Side-chain replacements in a nanobody against DNA topoisomerase IV

The target was a Flavobacteriaceae protein listed as DNA topoisomerase IV, possibly a single domain of it. Its site consisted of several strands and their adjoining loops.

The target sequence was: MKKIILLFCAFAMASCYEAKHDCTDFKTGKFVSEVTINGVKKSTTSIRTDALVIETYEGKTDTATIRWVNDCEYILQKLHPKNMAEKQAISIRILTTLEKKYTFEFGIVGSDARQKGTATQIN

The binder was a nanobody (VHH) that started as: QLQLVESGGGLVQAGGSLRLSCTASGSTYLMGWFRQGPGKEREFVAVIVWSSGKTYYVDSVKGRFTISRDNAKNTLYLQMNSLKSEDTAVYYCAALSVPNNEYLYWGKGTRVTVSS

Structure prediction before any mutation:
Amino acid sequence: MKKIILLFCAFAMASCYEAKHDCTDFKTGKFVSEVTINGVKKSTTSIRTDALVIETYEGKTDTATIRWVNDCEYILQKLHPKNMAEKQAISIRILTTLEKKYTFEFGIVGSDARQKGTATQIN
Amino acid sequence: QLQLVESGGGLVQAGGSLRLSCTASGSTYLMGWFRQGPGKEREFVAVIVWSSGKTYYVDSVKGRFTISRDNAKNTLYLQMNSLKSEDTAVYYCAALSVPNNEYLYWGKGTRVTVSS
Repeated sequence: MKKIILLFCAFAMASCYEAKHDCTDFKTGKFVSEVTINGVKKSTTSIRTDALVIETYEGKTDTATIRWVNDCEYILQKLHPKNMAEKQAISIRILTTLEKKYTFEFGIVGSDARQKGTATQIN
Repeated sequence: QLQLVESGGGLVQAGGSLRLSCTASGSTYLMGWFRQGPGKEREFVAVIVWSSGKTYYVDSVKGRFTISRDNAKNTLYLQMNSLKSEDTAVYYCAALSVPNNEYLYWGKGTRVTVSS
């Protein structure tokens, strides 16, 4: 009597090919960031150095310091806040990266409320 | 307190050149130029990271303006070529003394007027 033992162990180890997550590519440069608030897209252009971020929104320039707390997370602090709300530091965490784009979440440091956005590096 | 003193502003014809200088009273991490035109808000022009010499410019001046530094003199420069009437502004020197400073230091400004 022939015994036929068919052992079929196929793990499709293919390839959770996620986009490479390399947040350090976005430490400095020129960026266009977009967020959607109440269905309205808002777009900001920024120049990011290792210590200073210069933001332009609707022709108005603002400045913030930047500090990276790890490779994928940074803190912004406005240098010339116009009110008490603007004195609060903003935490940004990069969620995904692909080519010259990243997605992020952001919120006031110490708050659980987080919003999402996208950024494109335009050099 | 870090003090910044600008010089080199003046009246120049369109197409002309000027060089602005800014001397810092102490060491800086990053220095740059901002400007405020008539009836406008202050806008970014250029910045240089002091140690590395890496530079950043607003698009409207790229190719015409050159930011540079002289470490020995603690002096920042802005060479402005091919000047246009829209470059008319009070130019302000700005500095961070350390990377995580909560304070951006400002000079008193130097006026540049570009006549047509």

Every structure and every effect on binding described here came from a predictive model, with no laboratory measurement. Numbering is sequential along each chain and follows no antibody scheme.

In the starting complex, binder L30, F44 and Y56 covered a patch made of target I47, T49, L52 and I54. Binder Y29 and L96 met the target loop around D50 and A51, while binder F34, N100, L104 and W106 shared a surface comprising target T63, R67, L79 and H80. Binder E41 and D59 formed salt bridges with target K60 and K30, respectively. Each trial was built on, and compared with, the best design up to that point, called the parent sequence.

In trial 1, the L30W replacement seemed to hurt predicted binding badly. The leucine had rested against target T49 and L52, whereas the tryptophan variant could not be placed reliably on the target. The much larger ring may have been hard to accommodate, and L30 was retained.

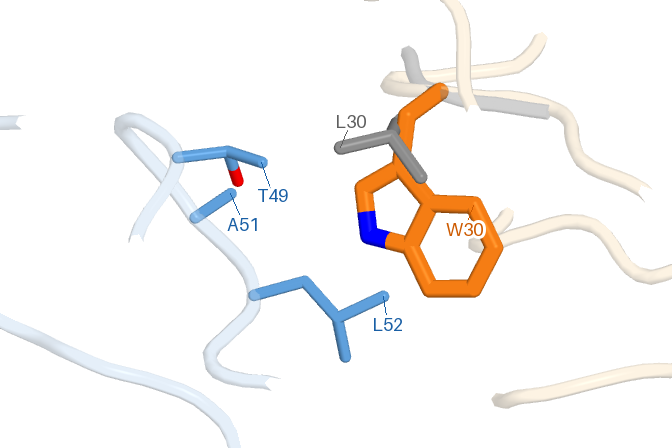
L30W, overlaid on the parent pose near target T49, A51 and L52, with the old side chain gray, the new one orange and target residues blue. Throughout, dashed lines are the polar contacts of just the one model drawn; some don't hold up in repeat predictions, and the text doesn't count them.

In trial 2, predicted affinity following Y56Q and L104M turned out far lower. Binder Y56 had lain against target I47 and T49, and binder L104 against target T63 and L79. With an aromatic ring and a branched side chain both exchanged for flexible ones, no dependable complex emerged. The loss could not be assigned to either replacement alone.

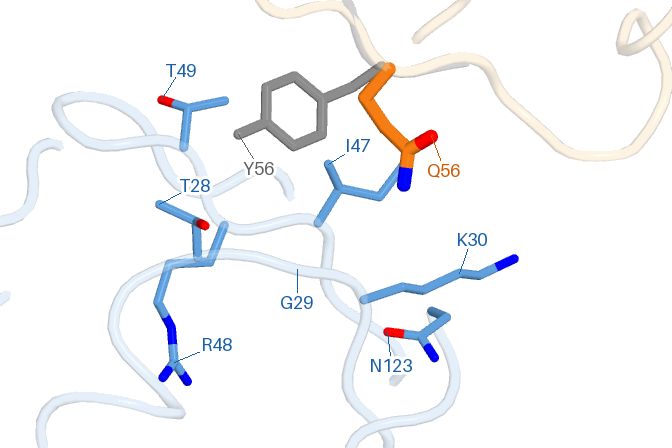
Y56Q, overlaid on the parent pose near target G29, I47 and T49.

The summary for trial 3, Y56K, was a large predicted setback. Lysine put a charge where the tyrosine had covered target I47 and T49, and the binder's position became uncertain. This single replacement suggested that the patch suited a broad, uncharged ring.

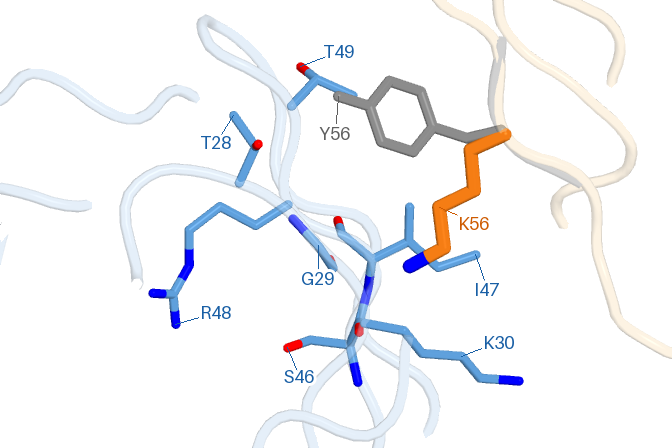
Y56K, overlaid on the parent pose near target K30, I47 and T49.

According to the prediction in trial 4, Y56R made the binder much worse at holding the target. Again no trustworthy arrangement was found. Arginine has a flat end group, but that group is charged and strongly hydrated, which probably made it a poor substitute for tyrosine against target I47.

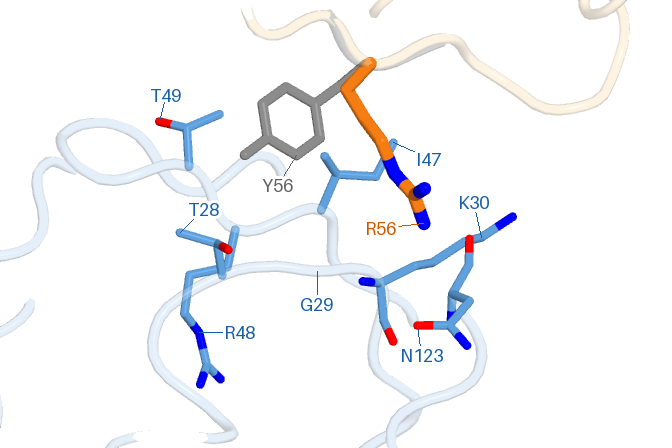
Y56R, overlaid on the parent pose near target K30, I47 and R48.

For the binder carrying K54E in trial 5, the modelled association was strongly disfavored relative to the parent sequence. The lysine had only grazed target T28, yet reversing its charge left the binder without a convincing placement. So slight a contact did not explain so large a loss.

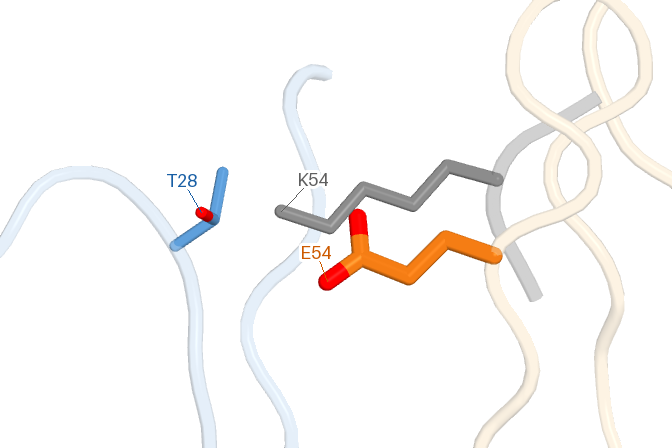
K54E on the binder, shown with target T28.

For the Y56S variant in trial 6, predicted affinity declined. The binder adopted a different pose, in which S56 hydrogen-bonded to target D112 and the former packing against target I47 and T49 was absent. The new bond belonged to another arrangement altogether, and apparently did not make up for the missing ring.

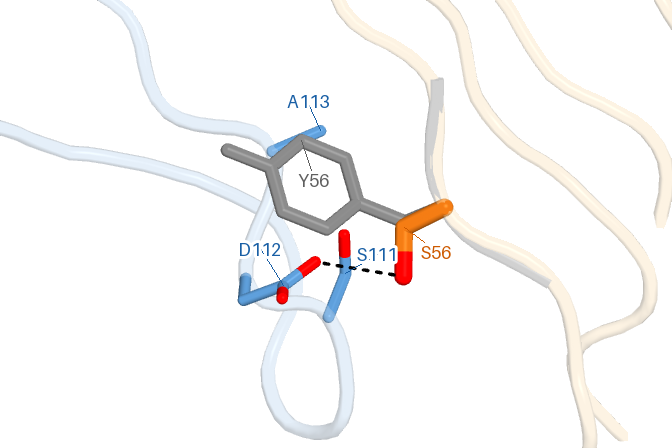
Y56S near target S111, D112 and A113, with the parent binder overlaid on the new pose.

In trial 7, the E102Y replacement seemed to hurt severely in the model. The glutamate had made only marginal contact with target L79, and the tyrosine variant had no well-defined bound position. Lost charge or added bulk could have mattered, but the contacts did not settle the cause.

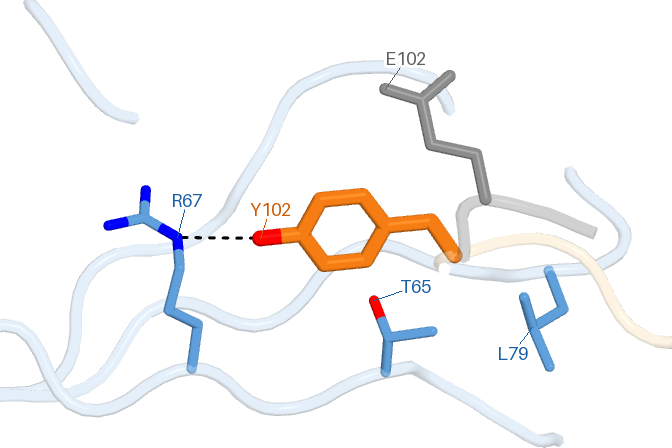
E102Y, shown with target T65, R67 and L79.

In trial 8, computed affinity following N100Q turned out lower. The asparagine had leaned on target R67, while the glutamine kept no consistent contact. Both carry an amide, so the extra methylene probably moved that group out of a useful position. The starting design remained the parent sequence.

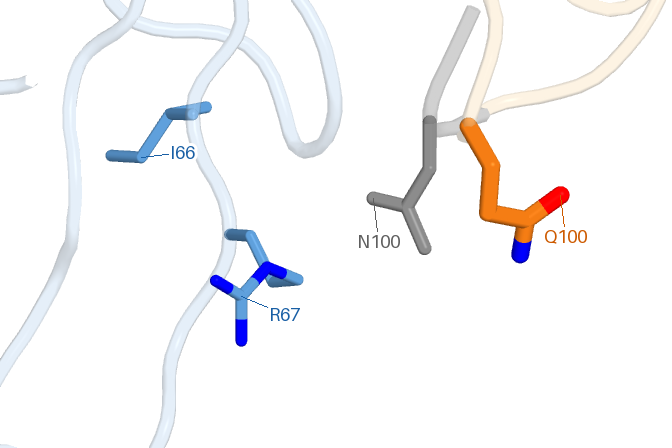
N100Q, shown with target I66 and R67.

The summary for trial 9, L30E, was a predicted improvement. Where leucine had offered only packing against target T49 and L52, glutamate hydrogen-bonded to target T49 and to the backbone of target D50 and A51. A carboxylate can accept bonds from a hydroxyl and from backbone NH groups together, and this grip on the loop plausibly outweighed the nearby negative charge of target D50.

The pose also shifted. Binder F34, V47 and V49 gained packing against target L52, T49 and T28, respectively. Binder Y29 lost its hydrogen bond to target D50 and its contact with A51, and binder E41 stopped packing against target K60. L30E was carried into the new parent sequence.

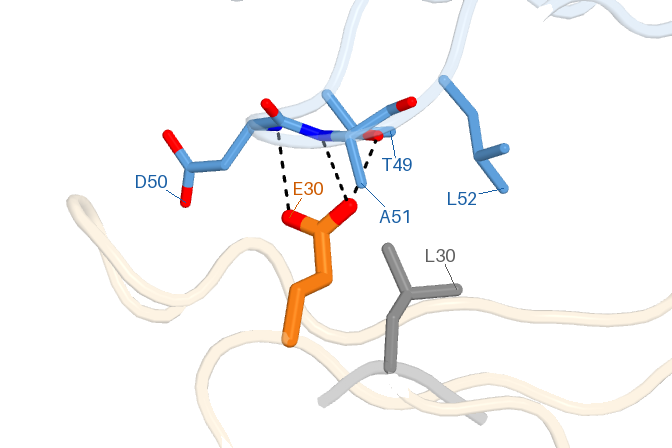
L30E, shown with target T49, D50, A51 and L52.

According to the prediction in trial 10, E30W with V49N made the binder far worse at holding the target. In a shifted pose, W30 lay against target T49 and L52 and hydrogen-bonded to D50, but lacked the glutamate's bonds to the loop backbone. Binder N49 gave up the valine's packing against target T28 and T49. Either loss could have contributed.

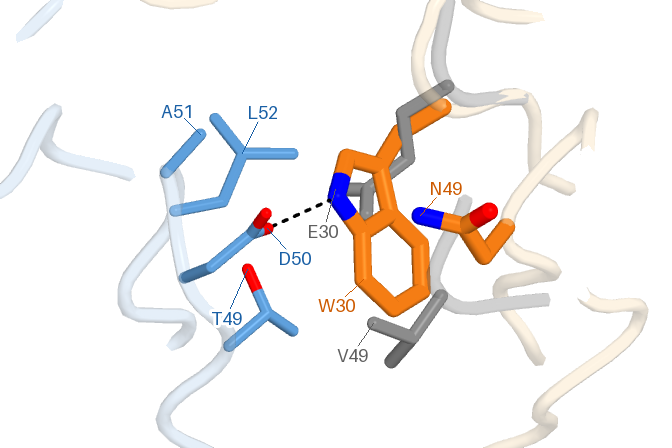
E30W and V49N near target T49, D50 and L52, with the parent binder overlaid on the new pose.

For the binder carrying Y29K and E30H in trial 11, the predicted association was heavily disfavored relative to the parent sequence. The pose moved, and binder position 29 traded contact with target D50 for A51. H30 hydrogen-bonded to target T49 and D50, though no longer to the loop backbone. This hinted that the particular bonding partners mattered, although the lysine's share was unknown.

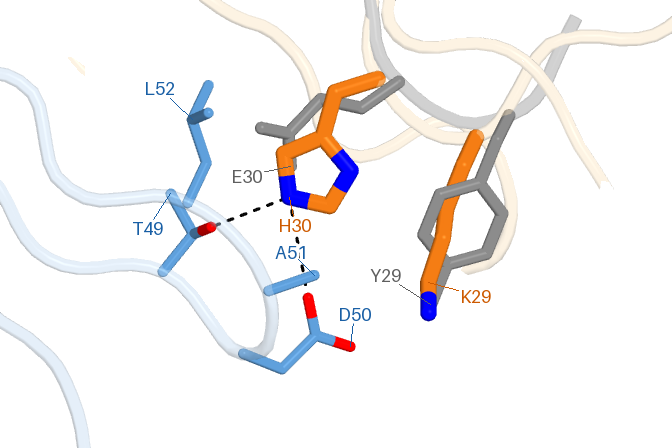
Y29K and E30H near target T49, D50 and A51, with the parent binder overlaid on the new pose.

For the E102D variant in trial 12, predicted affinity improved. By this stage binder E102 had a salt bridge and packing with target R67, and the shorter aspartate preserved both. Elsewhere, binder E41 gained a salt bridge to target K82, binder R42 met target H80, and binder K54 hydrogen-bonded to target N123, while binder N100 left target R67. Holding the same charge on a shorter arm may have seated the binder better. E102D joined L30E in the parent sequence.

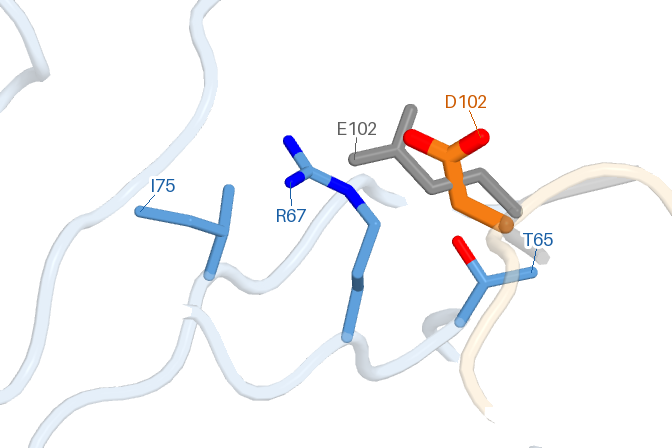
E102D, shown with target T65, R67 and I75.

In trial 13, the E30S replacement seemed to hurt modelled binding greatly. Serine bonded to target D50 through its side chain and its own backbone, but was presumably too short to reproduce the glutamate's hold on target T49 and the loop backbone. As the pose shifted, binder F44 and L96 gained packing, while binder F34 lost target L52, T63 and L79.

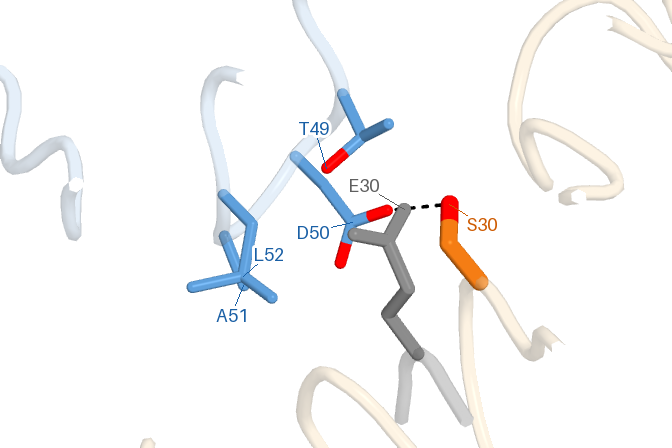
E30S, shown with target T49, D50, A51 and L52.

In trial 14, expected affinity following E30L turned out far lower. The restored leucine returned to target T49 and L52, with a side chain incapable of hydrogen bonding. The pose shifted and binder Y29 recovered its bond to target D50, but binder F34 lost target L52 and L79, and the salt bridge to target K82 disappeared. The reversal supported the reading of trial 9.

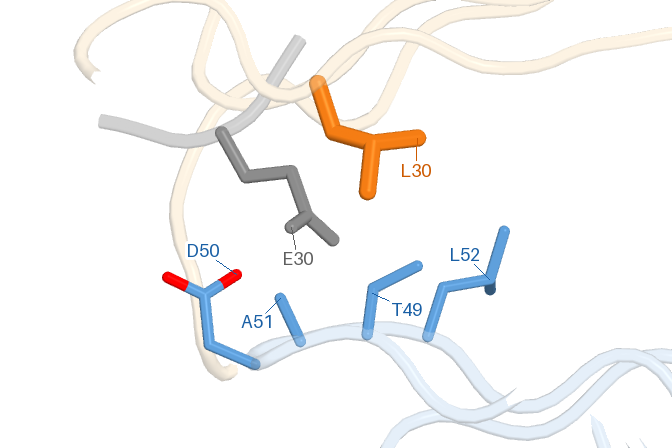
E30L, shown with target T49, D50, A51 and L52.

The summary for trial 15, Y56L, was a predicted setback. Leucine still touched target I47, as tyrosine had, although binder K54 lost its hydrogen bond to target N123. Taken with the polar and charged replacements at this position, the result suggested that hydrophobicity alone was insufficient and that the tyrosine's size or shape counted too.

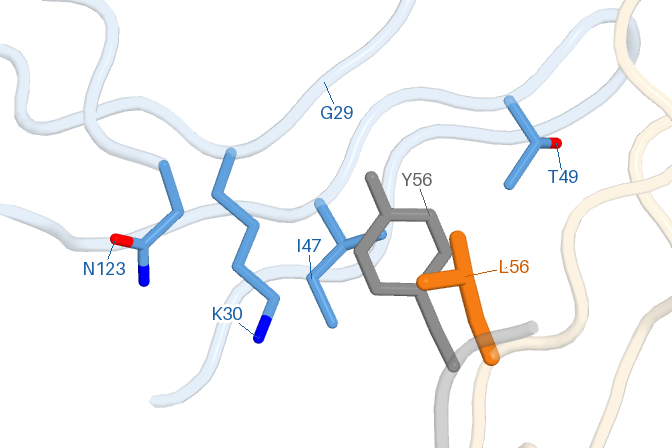
Y56L, shown with target G29, I47 and N123.

According to the prediction in trial 16, L96A with Y103K made the binder better at holding the target. Alanine only brushed target A51, against which leucine had packed, and neither residue at binder position 103 had a lasting target contact. Binder Y29 gained packing against target D50, and binder L104 against target L79. Binder E30 kept its hydrogen bond to target T49 but lost its packing there, and the bond from binder K54 to target N123 disappeared.

The smaller side chain may have let its neighbors settle, but the contacts gave no clear explanation and neither replacement was tested alone. Both entered the parent sequence.

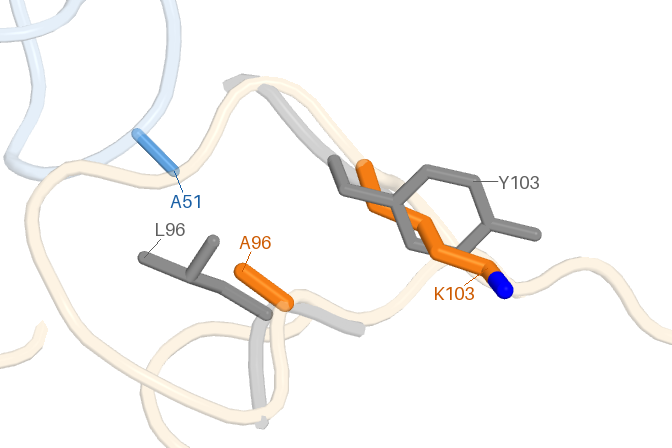
L96A and Y103K, shown with target A51.

For the binder carrying S51E and N100W in trial 17, the computed association was disfavored relative to the parent sequence. Binder S51 had hydrogen-bonded to target D50 through both side chain and backbone, whereas glutamate, possibly repelled by the like charge, scarcely met it. Binder N100 had bonded to the backbone of target W68, whereas tryptophan merely skimmed target R67. Both positions lost polar contacts, and their effects could not be separated.

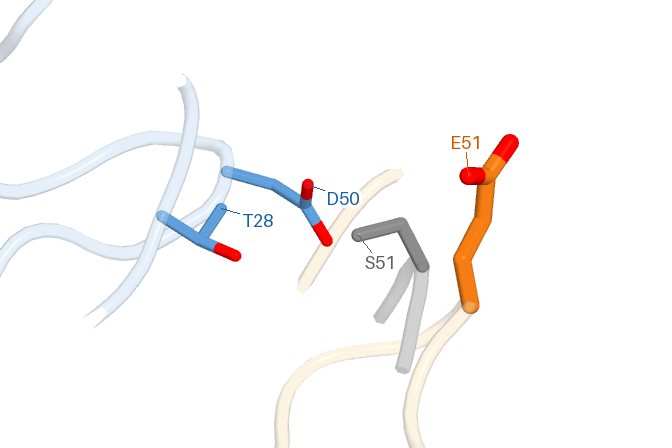
S51E, shown with target T28 and D50.

For the variant with E30V and L104Y in trial 18, predicted affinity declined sharply. Valine lost the glutamate's hydrogen bonds and hardly reached target T49 and A51. Y104 kept the leucine's contact with target T65, lost L79, and bonded to the backbone of target A51 and L52. The result agreed with the other losses of E30, but left the tyrosine's own effect unknown.

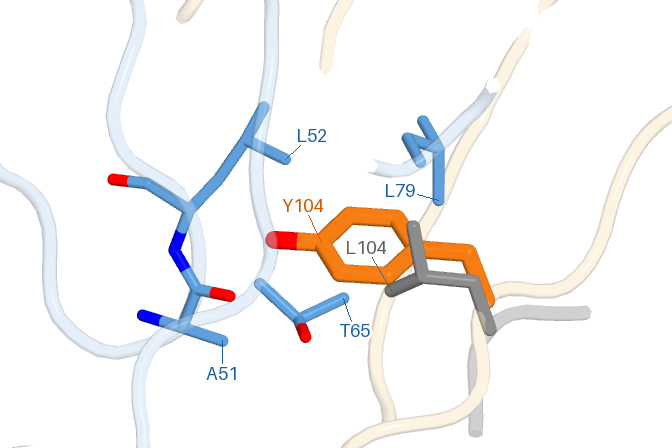
L104Y, shown with target A51, L52, T65 and L79.

In trial 19, Y29L together with V47E seemed to hurt predicted binding badly. Binder Y29 had rested on target D50, and binder V47 on target T49. In the variant's different pose, L29 had no stable partner, while E47 lay against target N83 and M84 and bonded to the latter's backbone. A charge at a packed position may have disfavored the earlier arrangement, though Y29L could also have contributed. Neither was kept.

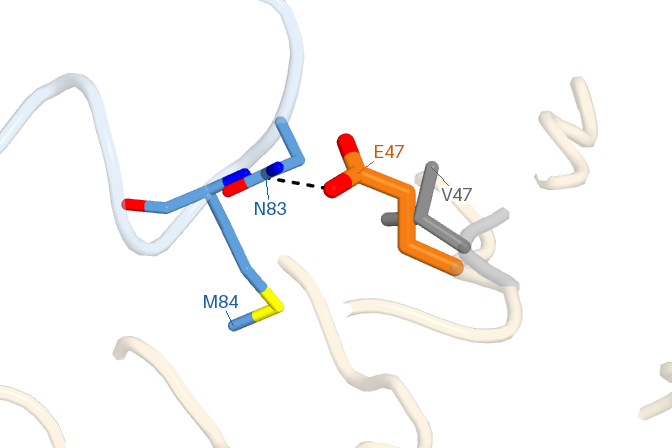
V47E near target N83 and M84, with the parent binder overlaid on the new pose.

The best design overall came from trial 16 and carried L30E, L96A, E102D and Y103K. It was predicted to bind far better than the start, with a confidently modelled interface. Its sequence was: QLQLVESGGGLVQAGGSLRLSCTASGSTYEMGWFRQGPGKEREFVAVIVWSSGKTYYVDSVKGRFTISRDNAKNTLYLQMNSLKSEDTAVYYCAAASVPNNDKLYWGKGTRVTVSS

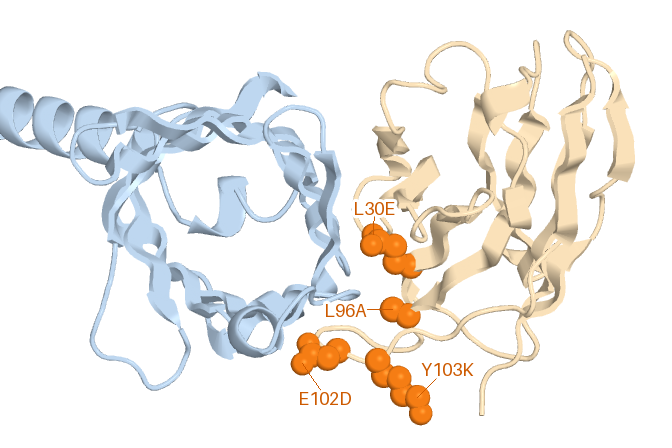
The whole final complex, with the target pale blue, the binder pale orange and the side chains that differ from the start as orange spheres.

The predictions most clearly favored a glutamate at binder position 30, hydrogen-bonded to target T49 and the backbone of D50 and A51. Binder Y29, W50 and S51 surrounded target D50, and the small nonpolar V47 and V49 of the binder packed beside target T49. Across the strands, the favored design kept a tyrosine at binder position 56 against target I47 and an acidic residue at 102 against target R67, with aspartate preferred to glutamate. Binder N100 supplied a short amide for the backbone of target W68, while binder F34, F44, L104 and W106 provided hydrophobic cover for target L52, I54, T63, T65 and L79. Binder A96 and K103 were supported only as a pair.

The predictions disfavored leucine or serine at binder position 30, charged or smaller side chains at 56, glutamate at 54, glutamine at 100 and tyrosine at 102. Acidic residues at 47 and 51 were also suspect, although each was tried only alongside another replacement. Overall, the predictions favored a binder that held the target loop by its backbone while keeping the surrounding packing intact.